Biochemist: A lone tryptophan sits in an alanine-rich site on our target, the gammaproteobacterial tRNA threonylcarbamoyladenosine biosynthesis protein TsaE.

The target sequence is: MTSEVDVDTHEELFLADPAATDALGARVAGQLASTPGGVIYLQGPLGAGKTSFARALLRALGVTGAVRSPTFTLMEVYEMATARVLHLDLYRLSGPDDLYGLGLDEYPPESWWWLVEWPERGVGALPAPWLDLRLTQSGAGRMASLRYESRGALAC

The starting 67-residue minibinder is: SKEREYFALITSAFNYAYADPEKGEKAAKEVIEYIKEQGGENAKRVAERFEQVFPIVLELVKEAQSQ

Backbone model:
Amino acid sequence: MTSEVDVDTHEELFLADPAATDALGARVAGQLASTPGGVIYLQGPLGAGKTSFARALLRALGVTGAVRSPTFTLMEVYEMATARVLHLDLYRLSGPDDLYGLGLDEYPPESWWWLVEWPERGVGALPAPWLDLRLTQSGAGRMASLRYESRGALAC
Amino acid sequence: SKEREYFALITSAFNYAYADPEKGEKAAKEVIEYIKEQGGENAKRVAERFEQVFPIVLELVKEAQSQ
């Protein structure tokens, strides 16, 4: 039926503290099991929790070391038994053409998960998101806006 | 679609875990069994990945609730 689950494609959640952000990252790591790959946009201002979310997600997939945004290197690659992940931070990107030099075609989103911080810096050169996550300040906590796109870079 | 169905079932198991970790664990086992019953390489991949990740997520949820 076409009327199913508008709620499943868009959520807004209040994240009262950093532990709530960690739990959301871990939840999304579990949801990734449903597809072999795809692209996650992480939007929000500096300090909004994007890196904390990425860390929690990667930790749930089995990463045991430190997780930092690859702000200077633009990308970091993680290969675990549970998933293959490309972590991008485009904050310092001068323009979308700079993505060309990163060899992104080596990481097809049909079988790789992309975590993309500051995706607005790569407009026109990035694949469409499977999940578009926006984090914003809300009082002492954060609001998370999650938009799932079942038809993005998802392979079936 | 199967991907959408699996996504919804997995998400439901986590929703149970937030309310009650024991119910979440039971739901996750039922979801894993259901997906395995669908057969094929994709269902096997999804079930195995979820089975590996769910205990990690459950522990993080329990930690978040204990604050």

Structural biologist: Every structure and binding effect we discuss is computed, not measured. The binder meets the target through its first and third helices. Each variant is compared with the reference, meaning the best design so far.

Biochemist: Binder Glu3, in the first helix, grazes the target around Thr35 and Leu154. Is the Glu3 to Ala variant predicted to be a poorer binder than the reference?

Structural biologist: Yes, a poorer one. Alanine still grazes that patch, but some third-helix contacts disappear. A longer, polar side chain may suit this edge better.

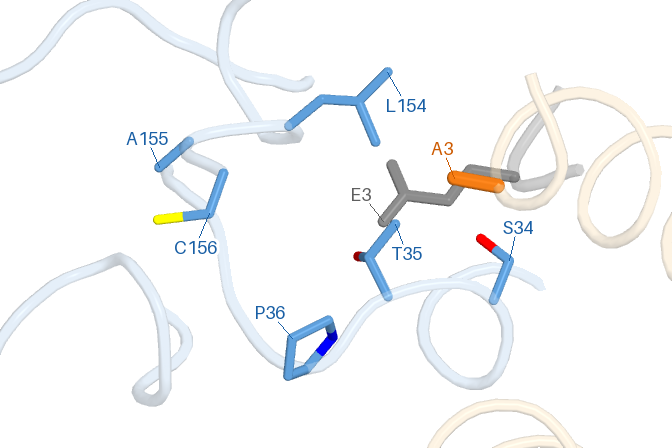
Glu3 to Ala, with the old side chain gray, the new one orange, and target residues including Ser34, Thr35 and Leu154 blue. The close-ups each come from a single predicted structure, whose polar contacts are dashed; the text follows the consensus of the predictions, so the two can differ.

Biochemist: In the binder's third helix, Arg45 hydrogen-bonds to the target's Ala33 backbone and rests against Pro36. Arg45 to Thr: keep or toss?

Structural biologist: Either; predicted binding is about the same, so the reference stays. Threonine makes no lasting contact, but binder Arg49 takes over the backbone bond, which may compensate.

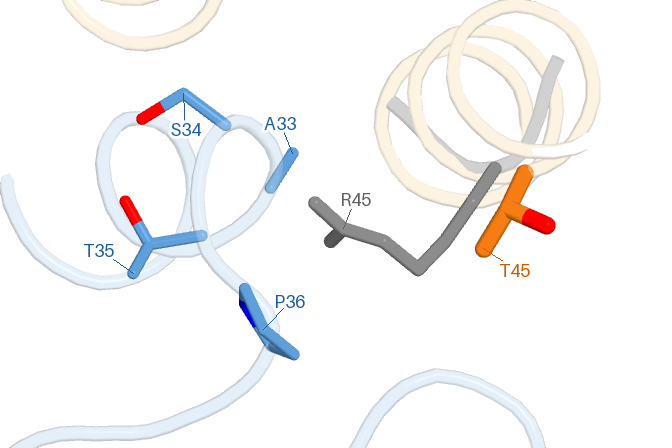
Arg45 to Thr beside target Ala33 and Pro36.

Biochemist: Phe7, in the binder's first helix, nestles against target Gln31, Trp130 and Tyr148. Tell me whether Phe7 to Leu gains or loses affinity.

Structural biologist: Neither; computed affinity is essentially unchanged, and phenylalanine stays. Leucine reaches the same residues, suggesting that a hydrophobic side chain suffices without a ring.

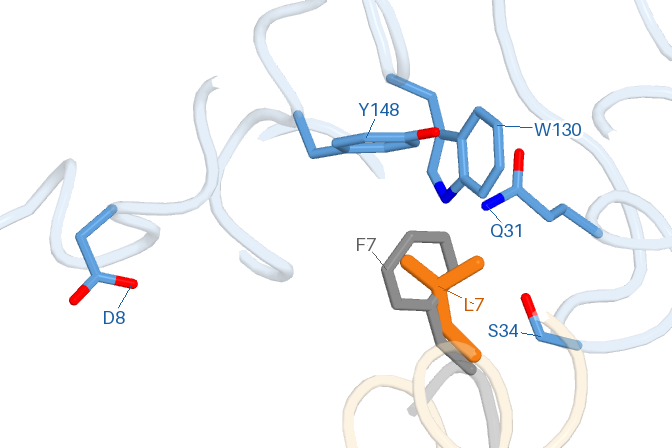
Phe7 to Leu with target Gln31, Trp130 and Tyr148.

Biochemist: Against that same patch, is Phe7 to Lys likely to harm binding?

Structural biologist: Yes, likely very harmful. No reliable bound arrangement emerges, plausibly because burying a charge there costs too much.

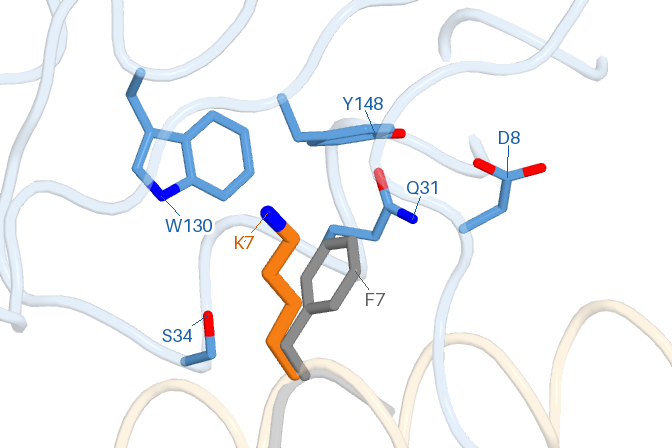
Phe7 to Lys with target Gln31, Trp130 and Tyr148.

Biochemist: The binder's third-helix Arg49 touches target Ala33 and hydrogen-bonds to the backbone of target Thr82. Is the Arg49 to Tyr variant a poorer binder?

Structural biologist: Yes, far poorer in the prediction, and its placement becomes uncertain. A rigid ring probably cannot copy arginine's flexible reach toward backbone oxygens.

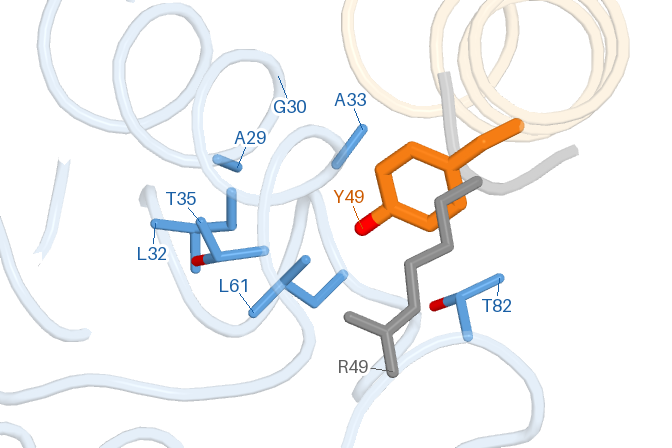
Arg49 to Tyr near target Ala33 and Thr82.

Biochemist: Binder Phe14, in the first helix, lies over target Arg27 and Gly30. Phe14 to Ile: keep or toss?

Structural biologist: Keep; predicted binding improves greatly, making this the reference. Isoleucine covers the same residues, although binder Arg45 loses its backbone bond. The smaller side chain may seat more comfortably against the target helix, but the contacts alone don't explain the gain.

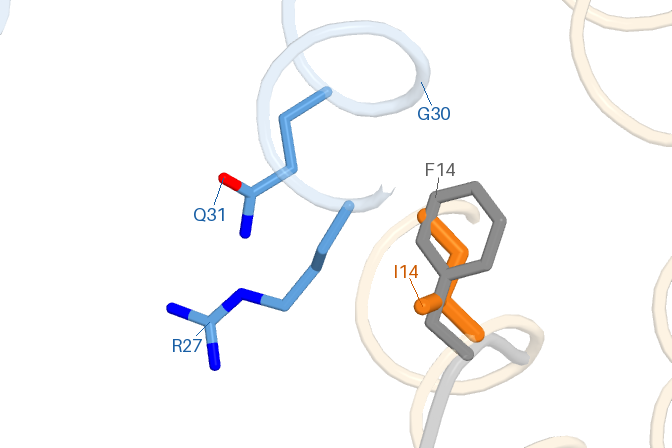
Phe14 to Ile with target Arg27, Gly30 and Gln31.

Biochemist: Tyr6, on the same binder helix, only brushes target Ser34. Does Tyr6 to Phe gain or lose affinity?

Structural biologist: It gains predicted affinity and becomes the reference. Phenylalanine has no persistent target contact, so the benefit may be indirect. Binder Ile10 now meets target Gly30, and binder Tyr18 trades its bond to the target's Ala23 backbone for packing against Ala26.

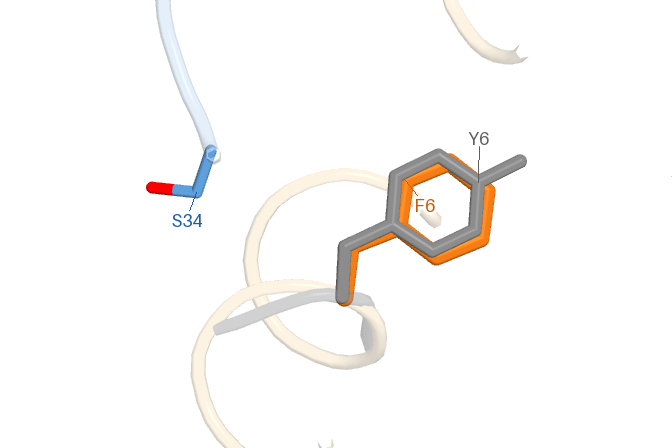
Tyr6 to Phe beside target Ser34.

Biochemist: Binder Phe7 now touches target Val7, Ser34 and Leu154 as well as Gln31, Trp130 and Tyr148. Is Phe7 to Tyr likely to be harmful?

Structural biologist: Yes, likely very harmful. Tyrosine hydrogen-bonds to target Gln31 but gives up Val7, Tyr148 and Leu154. Together with the leucine and lysine results, this suggests the pocket prefers a wholly nonpolar occupant.

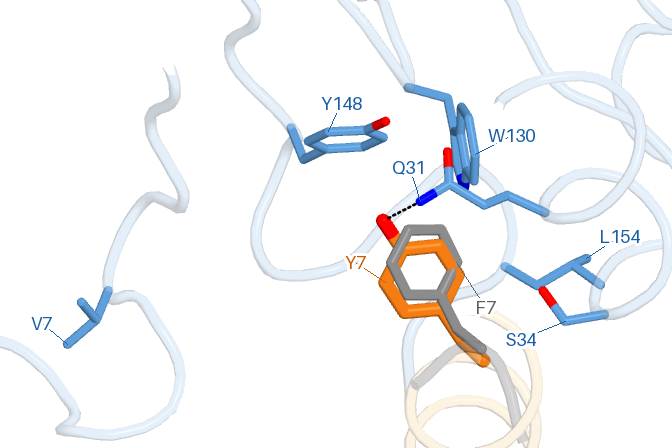
Phe7 to Tyr among target Val7, Gln31, Trp130 and Tyr148.

Biochemist: In this reference, binder Glu3 hydrogen-bonds to target Thr35 and leans on target Ala153. Is the Glu3 to Arg variant a poorer binder?

Structural biologist: No, it is predicted to bind better, and it becomes the reference. Arginine keeps the Ala153 contact without the hydrogen bond. Like the alanine result, this fits a preference for length, though the contacts don't show why arginine beats glutamate.

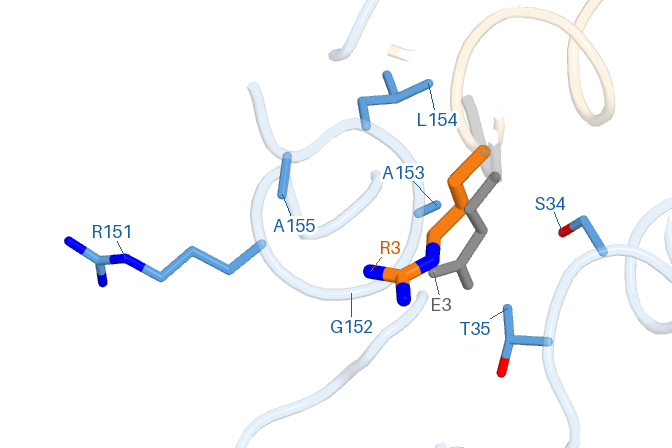
Glu3 to Arg near target Thr35 and Ala153.

Biochemist: Glu33, in the binder's second helix, has no regular partner on the target. Glu33 to Lys: keep or toss?

Structural biologist: Either; modelled binding is much the same, so glutamate stays. Lysine also finds no partner. A salt bridge appears between binder Glu63 and target Arg59, without evident benefit.

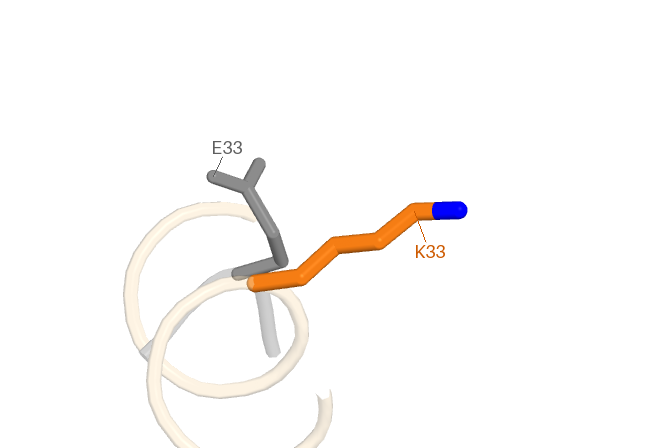
Glu33 to Lys, with no target residue close enough to draw.

Biochemist: The binder's first-helix Thr11 touches target Arg27 and hydrogen-bonds to target Gln31. Tell me whether Thr11 to Asn gains or loses affinity.

Structural biologist: It loses a great deal of predicted affinity. Asparagine still bonds to Gln31 but lets go of Arg27, and neighbouring contacts shift. Threonine's compact, branched shape probably matters alongside its hydrogen bond.

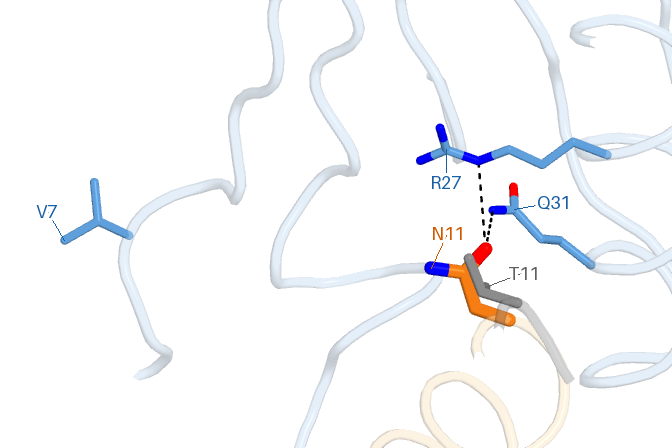
Thr11 to Asn with target Val7, Arg27 and Gln31.

Biochemist: Nearby, binder Ala8 makes no sustained target contact. Is Ala8 to Leu likely to harm binding?

Structural biologist: No, likely neutral, and it isn't carried forward. Leucine doesn't engage the target either, so its extra hydrophobic surface apparently goes unused.

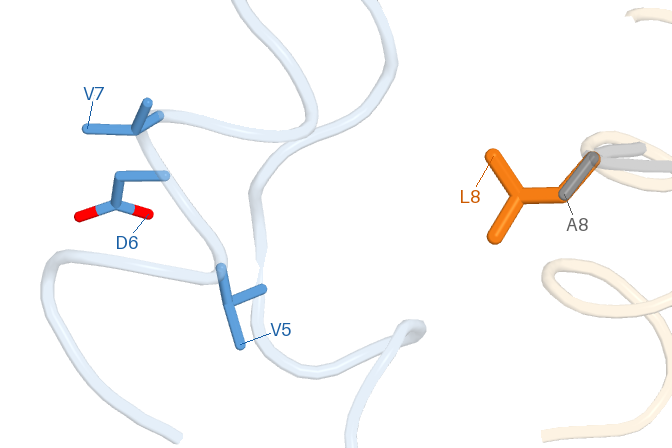
Ala8 to Leu near target Val5, Asp6 and Val7.

Biochemist: Gln52, in the binder's third helix, rests on target Thr82. Is the Gln52 to Ala variant a poorer binder?

Structural biologist: No, it is predicted to be equivalent, and the reference stands. Alanine still reaches Thr82, which suggests that glutamine's amide adds little.

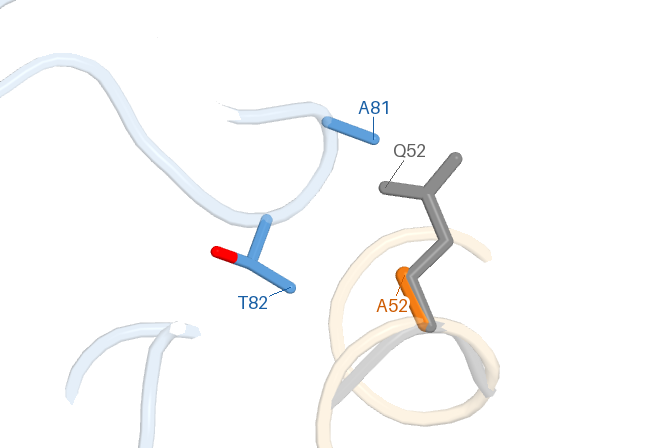
Gln52 to Ala beside target Ala81 and Thr82.

Biochemist: Further along that helix, binder Val57 sits against target Ala26. Val57 to Trp: keep or toss?

Structural biologist: Toss; computed binding worsens sharply. Tryptophan reaches target Arg27 as well as Ala26, but binder Ile10, Thr11 and Tyr18 all lose packing. Its bulk may push the first helix out of position.

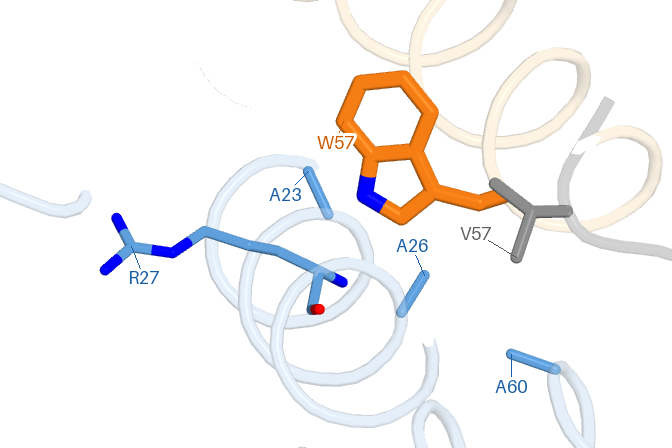
Val57 to Trp with target Ala23, Ala26, Arg27 and Ala60.

Biochemist: Back to binder Thr11, with its target partners Arg27 and Gln31. Does Thr11 to Phe gain or lose affinity?

Structural biologist: Predicted affinity falls steeply. The ring lies against target Gln31 and Tyr148, but both the hydrogen bond and the Arg27 contact vanish. As with asparagine, a larger replacement seems to disturb a close fit.

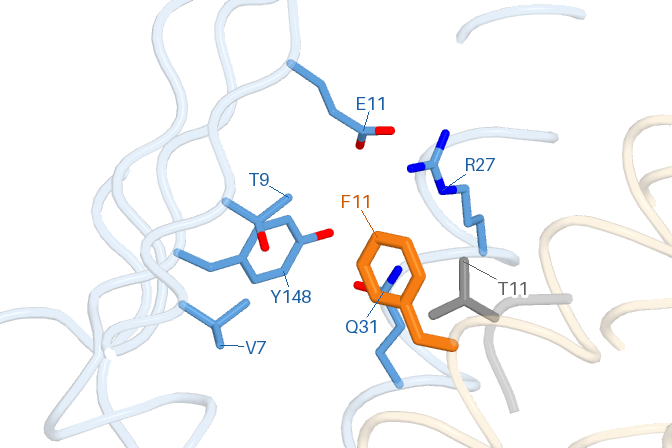
Thr11 to Phe near target Arg27, Gln31 and Tyr148.

Biochemist: Binder Arg49 now hydrogen-bonds to the target's Ala33 backbone and lies along Ala33, Thr35 and Pro36. Is Arg49 to Trp likely to be harmful?

Structural biologist: Yes, likely severely so, and the binder cannot be placed with confidence. Like tyrosine, tryptophan probably lacks the slender shape and hydrogen-bonding geometry this spot needs.

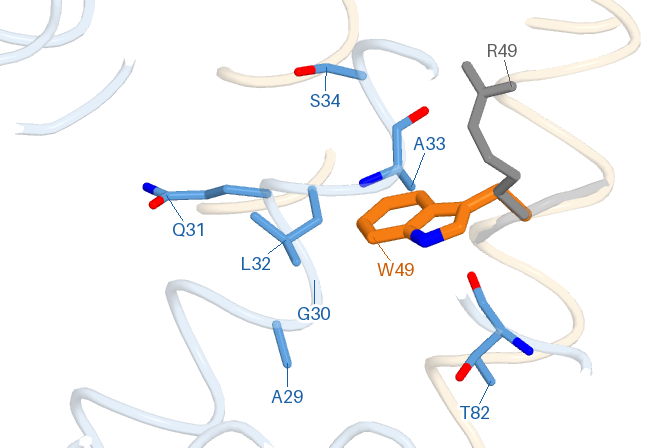
Arg49 to Trp, overlaid on the reference pose, near target Ala33, Ser34 and Thr82.

Biochemist: Ile10, in the binder's first helix, covers target Gly30. Is the Ile10 to Glu variant a poorer binder?

Structural biologist: Yes, it is predicted to be far poorer, with no trustworthy bound structure. Glycine allows a close approach, and a carboxylate there would presumably shed water without finding a countercharge.

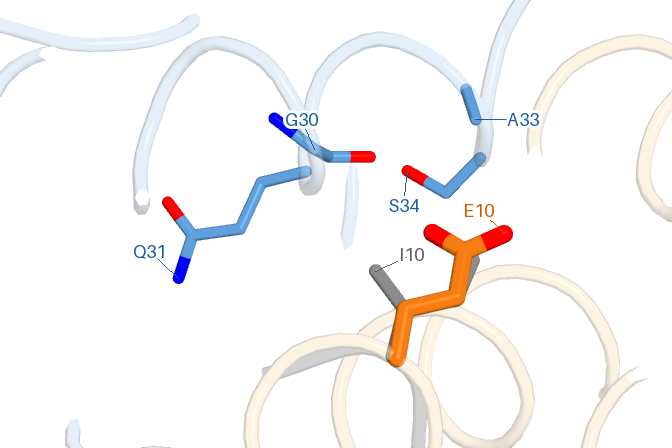
Ile10 to Glu, overlaid on the reference pose, near target Gly30, Gln31, Ala33 and Ser34.

Biochemist: Which design comes out best overall?

Structural biologist: The one carrying Phe14 to Ile, Tyr6 to Phe and Glu3 to Arg. It is predicted to bind far better than the starting design, with a confidently modelled interface.

Its sequence is: SKRREFFALITSAINYAYADPEKGEKAAKEVIEYIKEQGGENAKRVAERFEQVFPIVLELVKEAQSQ

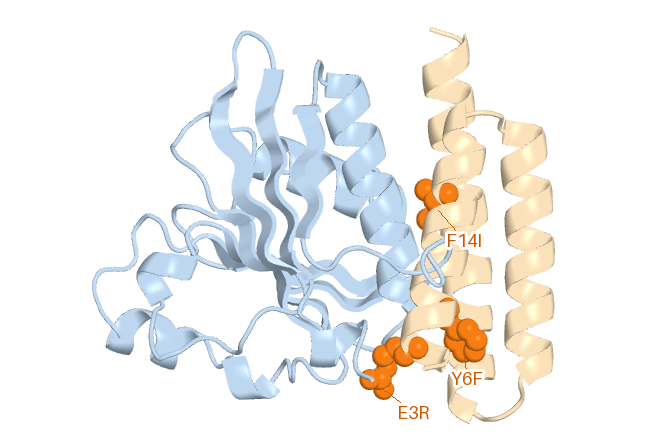
The whole final complex, with the target pale blue, the binder pale orange, and side chains that differ from the start as orange spheres.

Biochemist: So what does this target want from a binder?

Structural biologist: The predictions favor two helices fitted closely around the target stretch from Ala23 to Ser34. On the binder's first helix, they favor phenylalanine or leucine at position 7, against target Trp130 and Tyr148. Isoleucines at binder positions 10 and 14 cover target Gly30, while threonine at 11 combines packing with a hydrogen bond to target Gln31. At the binder's margins, arginine at 3 and phenylalanine at 6 help for less obvious reasons.

On the third helix, the predictions favor arginine at 49 to reach the target backbone, and compact valine at 57 against target Ala26. Binder positions 8, 33, 45 and 52 tolerate the replacements tried. The predictions argue against lysine or tyrosine at 7, a negative charge at 10, larger side chains at 11, and bulky rings at 49 or 57, even where a replacement offers a new contact.